Client: Which surface of the target does this nanobody cover?

Consultant: A mostly helical patch, rich in small and nonpolar residues and dotted with arginines, on the tRNA threonylcarbamoyladenosine biosynthesis protein TsaB from Aquisalimonas. The structures and binding effects here are all computed predictions, not experimental measurements.

Client: These are my sequences, numbered sequentially rather than by an antibody scheme.

Target: MLALDAVTDACSVAVHDGDRVFCRFAVMPRQHAARMLPLIDEVLEEAGLVAADLGAVAWGHGPGAFTGVRIAAGVVQGIAWSRELPVVGVSTLAALAQGAYRRHGVRTVWSALDARMGEVYWGGYVLEEGADVMVAAVPDCVGDPAQVPVSRALADAAGIGTGWQAYRQALTERVGSPALVDGEALPDARDMLPLARHALRAGQWTTARDAAPVYLRDRVTG

Starting nanobody: DVQLVESGGGLVQAGGSLRLSCAASGFNSLIILEYWGRQAPGKGREWVSGIIPGLNFTYYASSVKGRFTISRDNAKNTLYLQMNNLKPEDTALYYCATLAVPEDNLDGAYDYWGQGTQVTVSS

Folding the sequences together gives this model.
Amino acid sequence: MLALDAVTDACSVAVHDGDRVFCRFAVMPRQHAARMLPLIDEVLEEAGLVAADLGAVAWGHGPGAFTGVRIAAGVVQGIAWSRELPVVGVSTLAALAQGAYRRHGVRTVWSALDARMGEVYWGGYVLEEGADVMVAAVPDCVGDPAQVPVSRALADAAGIGTGWQAYRQALTERVGSPALVDGEALPDARDMLPLARHALRAGQWTTARDAAPVYLRDRVTG
Amino acid sequence: DVQLVESGGGLVQAGGSLRLSCAASGFNSLIILEYWGRQAPGKGREWVSGIIPGLNFTYYASSVKGRFTISRDNAKNTLYLQMNNLKPEDTALYYCATLAVPEDNLDGAYDYWGQGTQVTVSS
């Protein structure tokens, strides 16, 4: 399985060959197009694979920067289409929460990305018992940091992502002071692998034709 | 301004061959994906073949696999489609397209299309 993410200032790729994970992560603002394909080539070479060997593809479908989502969707479409590979879209905020579980062992997360213009991308995540994956308890949204949705299920949640750096005071006043805050965390494609594998086992996937970017579908169907 | 110009279409008998070219000009863009599509009379558009240049990866619709070959000449900035063993059902307007990010607008990813070249296969 190959996973791609380019919806923040980071561009990351990861591949799972059935046994091992190979990954690359780079913070290079406004260079996602120049970086994504070389990073894919690097992880595939390290794994001893070529793109034709892939059995499934996962991608960060947002929330995040429109250009990065668009580039990732185009690459996924190209790889998956002719072989009818399973495609799994992964929430960027879910990937943040999964990364926090991997790095810190936290079981509940308020994921927040700076959406600019005084807004935040916001979601609440809890670890699913037995699956070791983060699942949404508060759906992804965008809005005013002072008015983000809350939940008692997330009373002890860690605060993860750039939204916590940008809006720390407003978020703390809204949901309380988390014992752990990582305002520098960015989504990483390596954390999309367990989420996408879990979704794939649950039959939650599409083909490239069904998951294609609207513009590619519009061009093909007219 | 990116411009895509197709050529090499025409009338051919069934079993014949054609080679389509797509010349690209005005490139100030990073290319992610290049492909050929087609539109038959009274039908929707469909993908025929494409290439991801950075991955050395090519792909084909099942209807053309083994008969069509996509290739690229990087020095000429030209995409090709070699079409062999043509059938009447291959009759369509063939167009090339690219997904690219303009170097002067890294916040956008855009499709660019040619006007197309007609391929007509007689029985």

What does L30Y + F57L do to the binder?

Consultant: Predicted affinity rises, making this variant the current lead. In CDR1, Leu30 touches the target's Ala34, while the larger Tyr30 also covers its Ala33. In CDR2, Leu57 keeps the target's Ala51 and Ile79 but trades Ala52 for Ser82. Tyrosine's wider coverage may help, though the edits aren't separated.

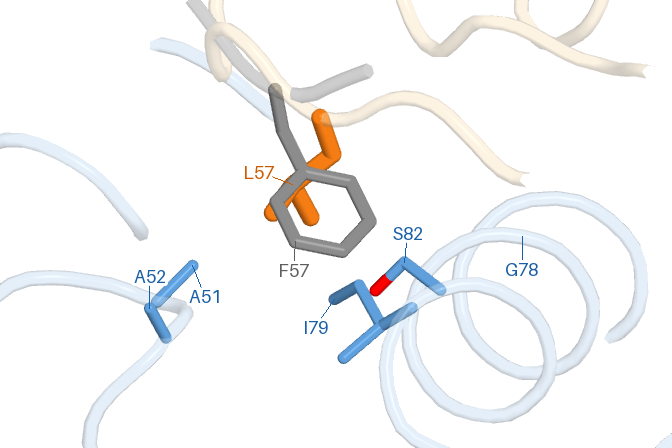
F57L, with the old side chain gray, the new one orange, and target residues including Ala51, Ile79 and Ser82 blue. Only one of the repeated predictions is pictured each time, with dashes for its possible hydrogen bonds; a bond that most other predictions lack is treated as absent in the text.

Client: What about Y30I on that lead?

Consultant: Predicted affinity holds about level, so Tyr30 stays. Isoleucine rests against the same two target alanines, suggesting that this spot doesn't require an aromatic ring.

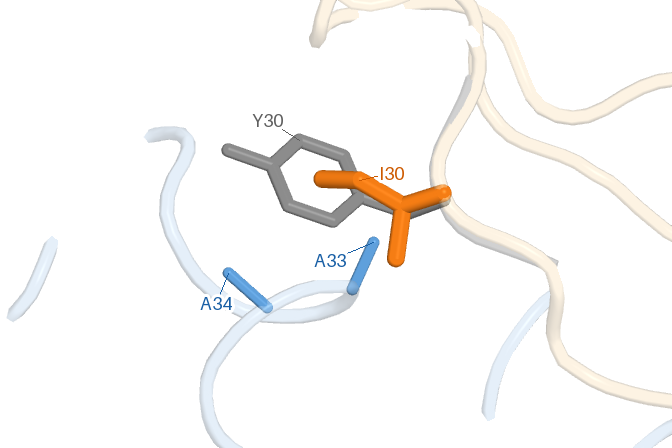
Y30I beside target Ala33 and Ala34.

Client: And Y59E + V101M?

Consultant: Predicted affinity falls, and neither edit is kept. In CDR2, Tyr59 lies against the target's Trp81 and Ser82. Glu59 gives up Trp81, hydrogen-bonds to Ser82 and forms a salt bridge with the target's Arg83. In CDR3, Met101 meets target Ala33 and Ile71, as valine does. The new bonds may not repay stripping water from a charge, or methionine may fit less well.

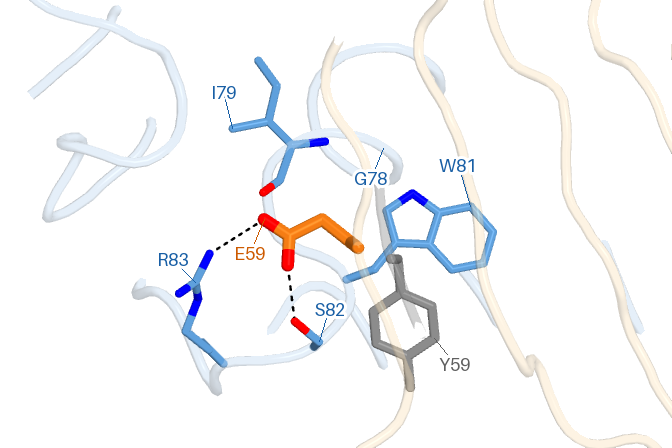
Y59E near target Trp81, Ser82 and Arg83.

Client: How does T58L + A109R fare?

Consultant: It brings a steep fall in predicted affinity, so the current lead stands. Beforehand, Thr58 in CDR2 only grazes target Ser82, and Ala109 in CDR3 sits against target Arg70. The variant can't be placed reliably, leaving its contacts unknown. Repulsion between the arginines is one plausible cause.

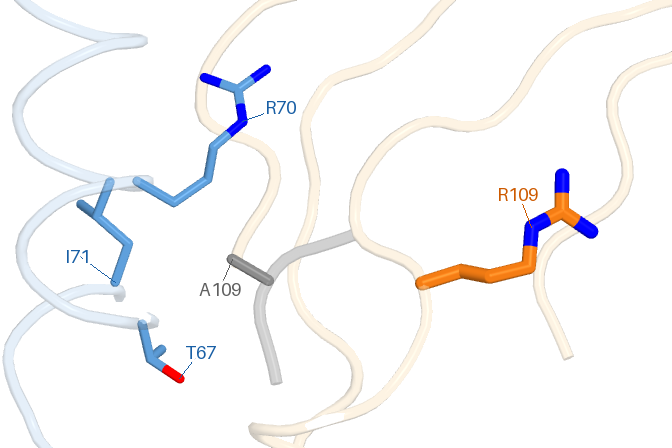
A109R laid onto the current lead's pose, near target Thr67, Arg70 and Ile71.

Client: What happens with L57F + E103V?

Consultant: Predicted affinity rises, and both edits enter the current lead. Phe57 regains target Ala52 in place of Ser82, keeping Ala51 and Ile79, and the binder's framework Ala61 meets target Trp81. Position 103 in CDR3 makes no consistent contact as glutamate or valine. The ring may fill its nonpolar site better, but removing a charge could also matter.

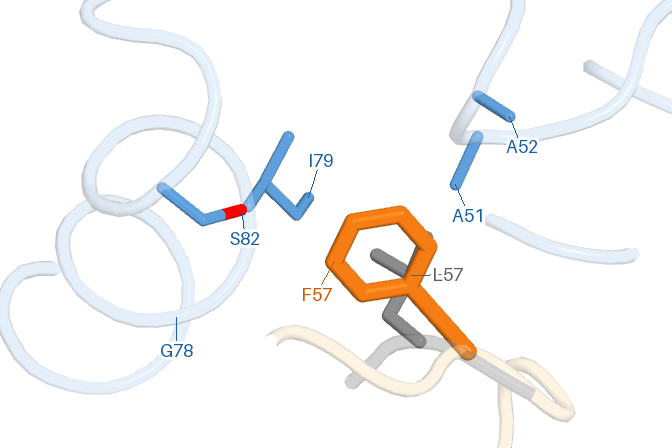
L57F beside target Ala51, Ala52 and Ile79.

Client: And Y30E?

Consultant: Predicted affinity falls sharply, so tyrosine remains. Glu30 keeps the target's Ala33 but loses Ala34. Since isoleucine is tolerated, these alanines probably favor nonpolar cover over a carboxylate.

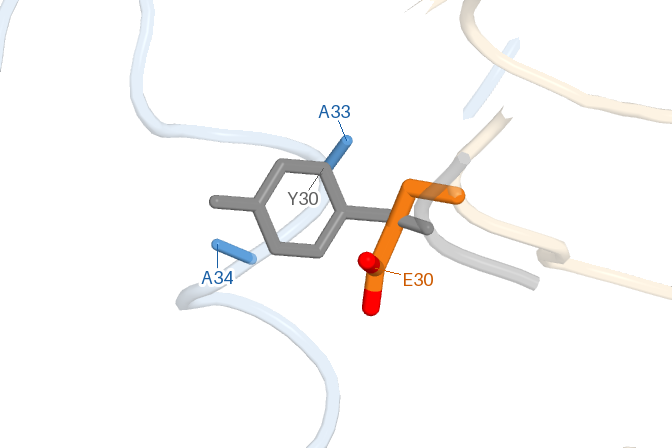
Y30E beside target Ala33 and Ala34.

Client: What of Y30R + F57V?

Consultant: There is a large fall in predicted affinity, and both are dropped. The edits replace the ring over target Ala33 and Ala34 with a charged chain, and shrink the one against target Ala51, Ala52 and Ile79. Either could spoil nonpolar packing, but there is no dependable pose to show it.

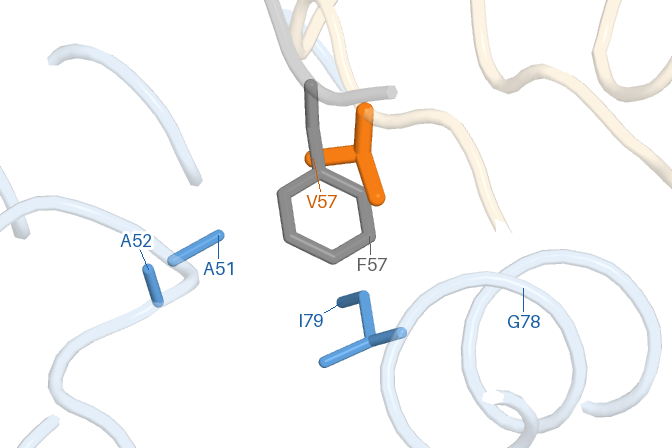
F57V near target Ala51, Ala52 and Ile79.

Client: How about L55W + A109F?

Consultant: Predicted affinity falls far below that of the current lead, which stays. Leu55 in CDR2 nestles among target Leu37, Ile40, Asp41 and Ile79, while Ala109 adjoins target Arg70. The variant's placement is uncertain, so crowding by either large ring is only an inference.

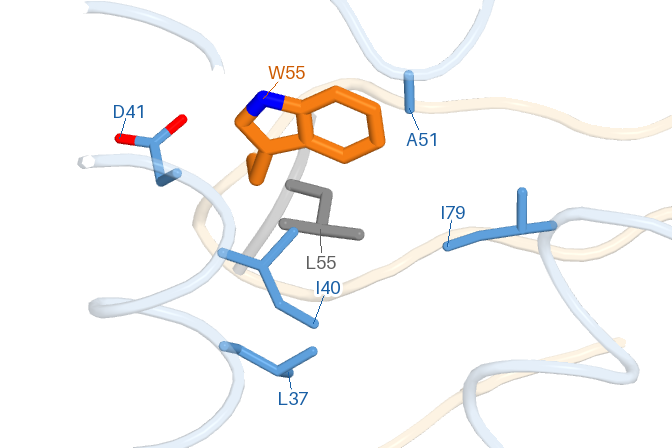
L55W laid onto the current lead's pose, among target Leu37, Ile40, Asp41 and Ile79.

Client: What does G54T + Y59N give?

Consultant: A rise in predicted affinity, and both are carried forward. In CDR2, Gly54 hardly reaches target Leu37 and Asp41, whereas Thr54 settles against Leu37 and Pro38. Asn59 replaces tyrosine's packing against target Gly78 and Trp81 with a hydrogen bond to the Gly78 backbone and contact with Ser82. The binder's Ala61 also leaves Trp81. The added packing, the new bond or both may outweigh those losses.

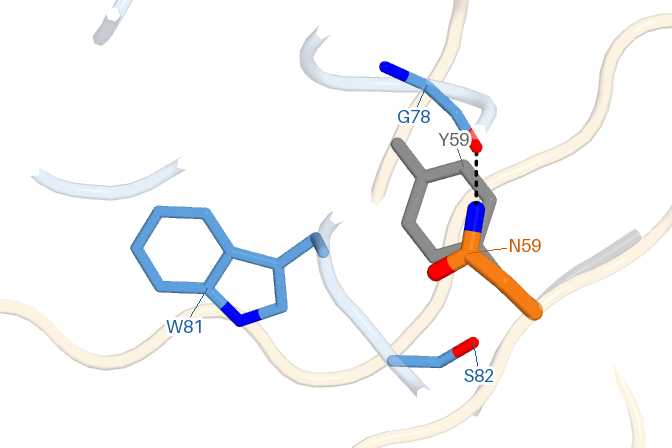
Y59N near target Gly78, Trp81 and Ser82.

Client: And L33A + F57V?

Consultant: Predicted affinity falls, leaving the current lead unchanged. The binder's Leu33, in CDR1, covers target Gly74 and Gly78, while alanine only brushes Gly74. Val57 likewise loses phenylalanine's close fit against target Ala51, Ala52 and Ile79. Both replacements look too short, though their shares of the loss are unknown.

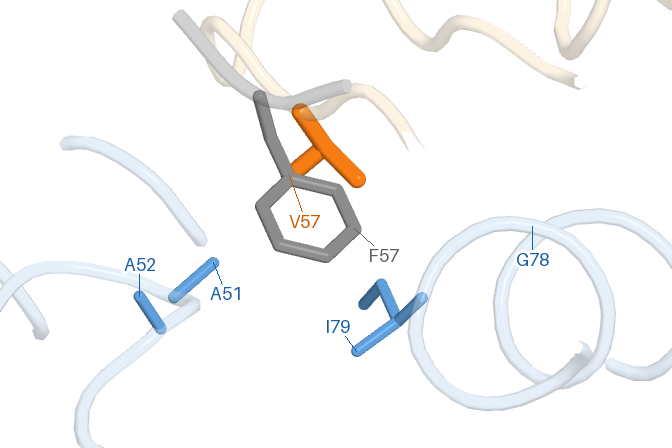
F57V beside target Ala51, Ala52, Gly78 and Ile79.

Client: What comes of I32Q + D111S?

Consultant: Predicted affinity falls heavily, and neither is adopted. In the current lead, Ile32 in CDR1 contacts target Ala33 and Ile71, and Asp111 in CDR3 forms a salt bridge with target Arg70. Making the first polar and the second neutral could harm both interactions, but the variant has no trustworthy pose.

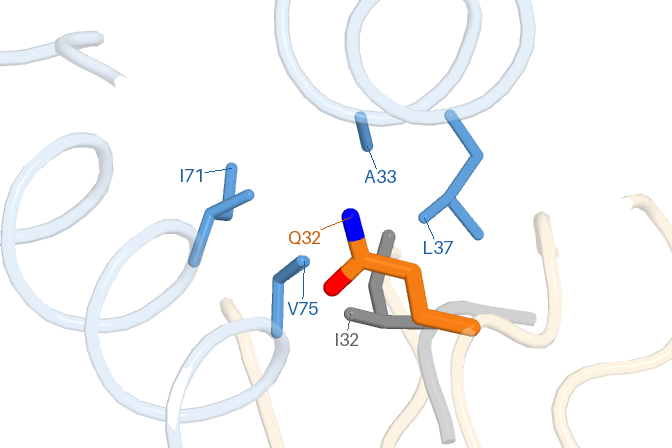
I32Q near target Ala33, Leu37, Ile71 and Val75.

Client: And I32Y alone?

Consultant: Again predicted affinity falls a long way, so Ile32 stays. Tyrosine keeps target Ala33 and Ile71, adds Leu37 and hydrogen-bonds to the target backbone at Ala33 and Ala34. Those gains don't explain the result. The binder's Leu55 does lose target Ile79, hinting that the bulky ring disturbs the surrounding fit.

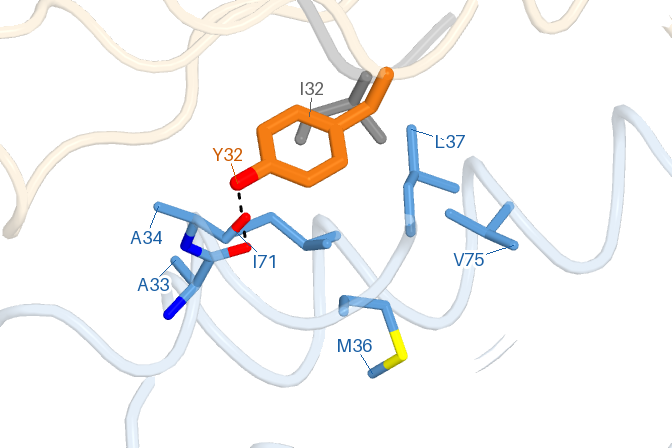
I32Y among target Ala33, Ala34, Leu37 and Ile71.

Client: How does T54K + G108E compare?

Consultant: Predicted affinity falls, and the pair is set aside. Lys54 retains target Leu37 but loses threonine's contact with Pro38. In CDR3, position 108 only skims target Thr67 before and after. The lost packing, or new charges without partners, may be responsible.

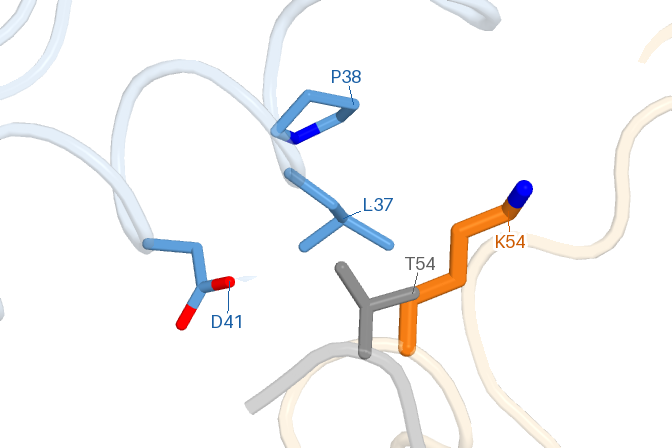
T54K near target Leu37, Pro38 and Asp41.

Client: What about T54Y?

Consultant: Predicted affinity is essentially unchanged, and Thr54 is retained. Both residues lie against target Leu37 and Pro38, so the extra bulk seems to add little. Nearby, Phe57 gains target Gly78 while Leu55 loses target Ile79.

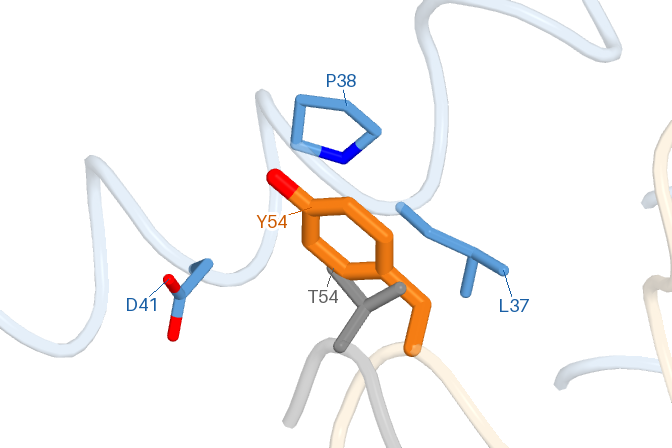
T54Y near target Leu37, Pro38 and Asp41.

Client: And L33Q?

Consultant: Predicted affinity rises, and this variant becomes the current lead. Leucine simply covers target Gly74 and Gly78. Gln33 stays against Gly74 and hydrogen-bonds to its backbone and to target Gln77. Glycine leaves a helix backbone accessible, which probably suits a long side chain with an amide tip. The binder's Ile32, Ile52 and Leu55 also pick up target Gly74, Ile79 and Ala51, respectively.

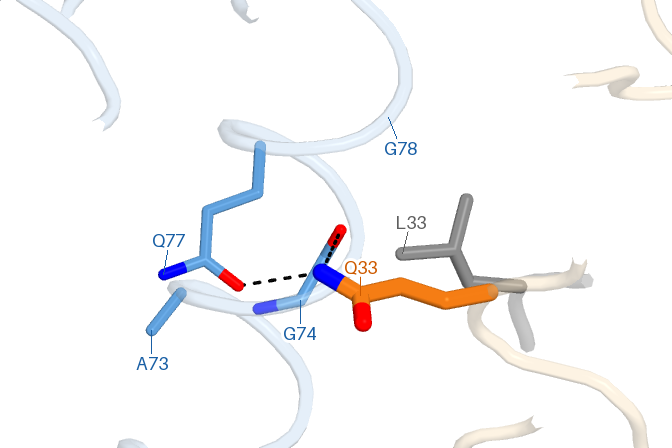
L33Q beside target Gly74, Gln77 and Gly78.

Client: What does Q33D do?

Consultant: It makes predicted affinity fall, so glutamine stays. Asp33 loses both hydrogen bonds and scarcely reaches target Gly74, Gln77 and Gly78. It is shorter and lacks the amide's hydrogen-bond donor, which likely explains the loss.

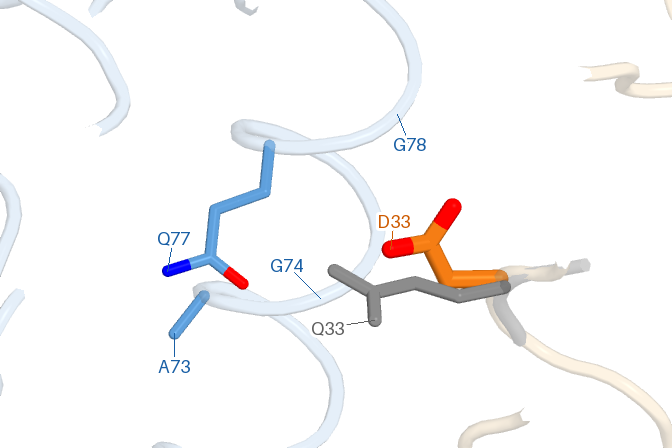
Q33D beside target Gly74, Gln77 and Gly78.

Client: And Q33G + N59Y?

Consultant: Predicted affinity falls steeply, and neither is kept. Gly33 loses glutamine's hold on target Gly74 and Gln77, and the extra packing by Ile32, Ile52 and Leu55 disappears. Tyr59 exchanges asparagine's hydrogen bond, now to target Ser82, for packing against Gly78, Trp81 and Ser82. The single edits at position 33 suggest that losing glutamine contributes, but tyrosine's share is unresolved.

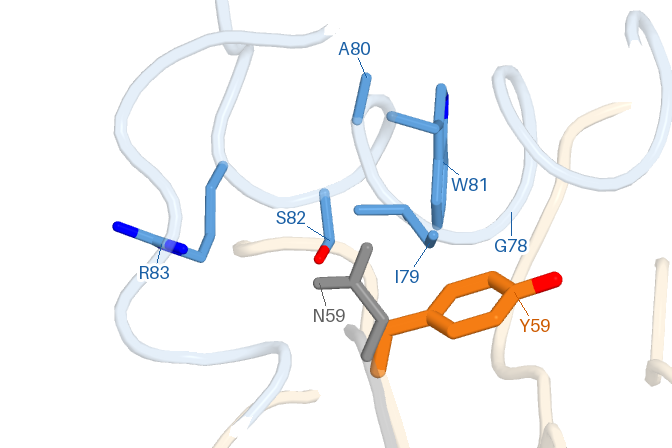
N59Y near target Gly78, Trp81 and Ser82.

Client: Which design ranks best overall?

Consultant: The one carrying L30Y + L33Q + G54T + Y59N + E103V. Its predicted affinity is far above the start's, and its interface is modelled with confidence.

Final nanobody: DVQLVESGGGLVQAGGSLRLSCAASGFNSYIIQEYWGRQAPGKGREWVSGIIPTLNFTNYASSVKGRFTISRDNAKNTLYLQMNNLKPEDTALYYCATLAVPVDNLDGAYDYWGQGTQVTVSS

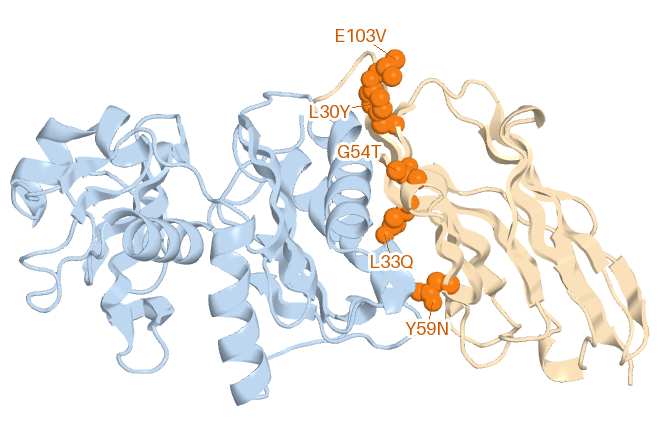
The final complex, with the target pale blue, the binder pale orange and side chains that differ from the start as orange spheres.

Client: So what does this target want from a binder?

Consultant: In CDR1, the predictions favor tyrosine or isoleucine at 30 over the target's alanines, a compact nonpolar Ile32, and Gln33 bonding to target Gly74 and Gln77.

In CDR2, they favor threonine or tyrosine at 54, with Ile52, Leu55 and Phe57 covering the nonpolar surface around target Leu37 and Ile79, and a neutral, polar Asn59 by target Ser82. Framework Trp47 rests against target Trp81.

In CDR3, the best model has Val101 against target Ile71, a small Ala109, and Asp107 and Asp111 paired with target Arg30 and Arg70. Most CDR2 and CDR3 preferences rest on paired edits or contacts alone, so they are less certain.

The predictions disfavor acids at 30 and 33 and a bulky tyrosine at 32. More tentatively, they argue against shrinking 57, enlarging 55 or 109, adding charge at 54 or 59, or removing the charge at 111.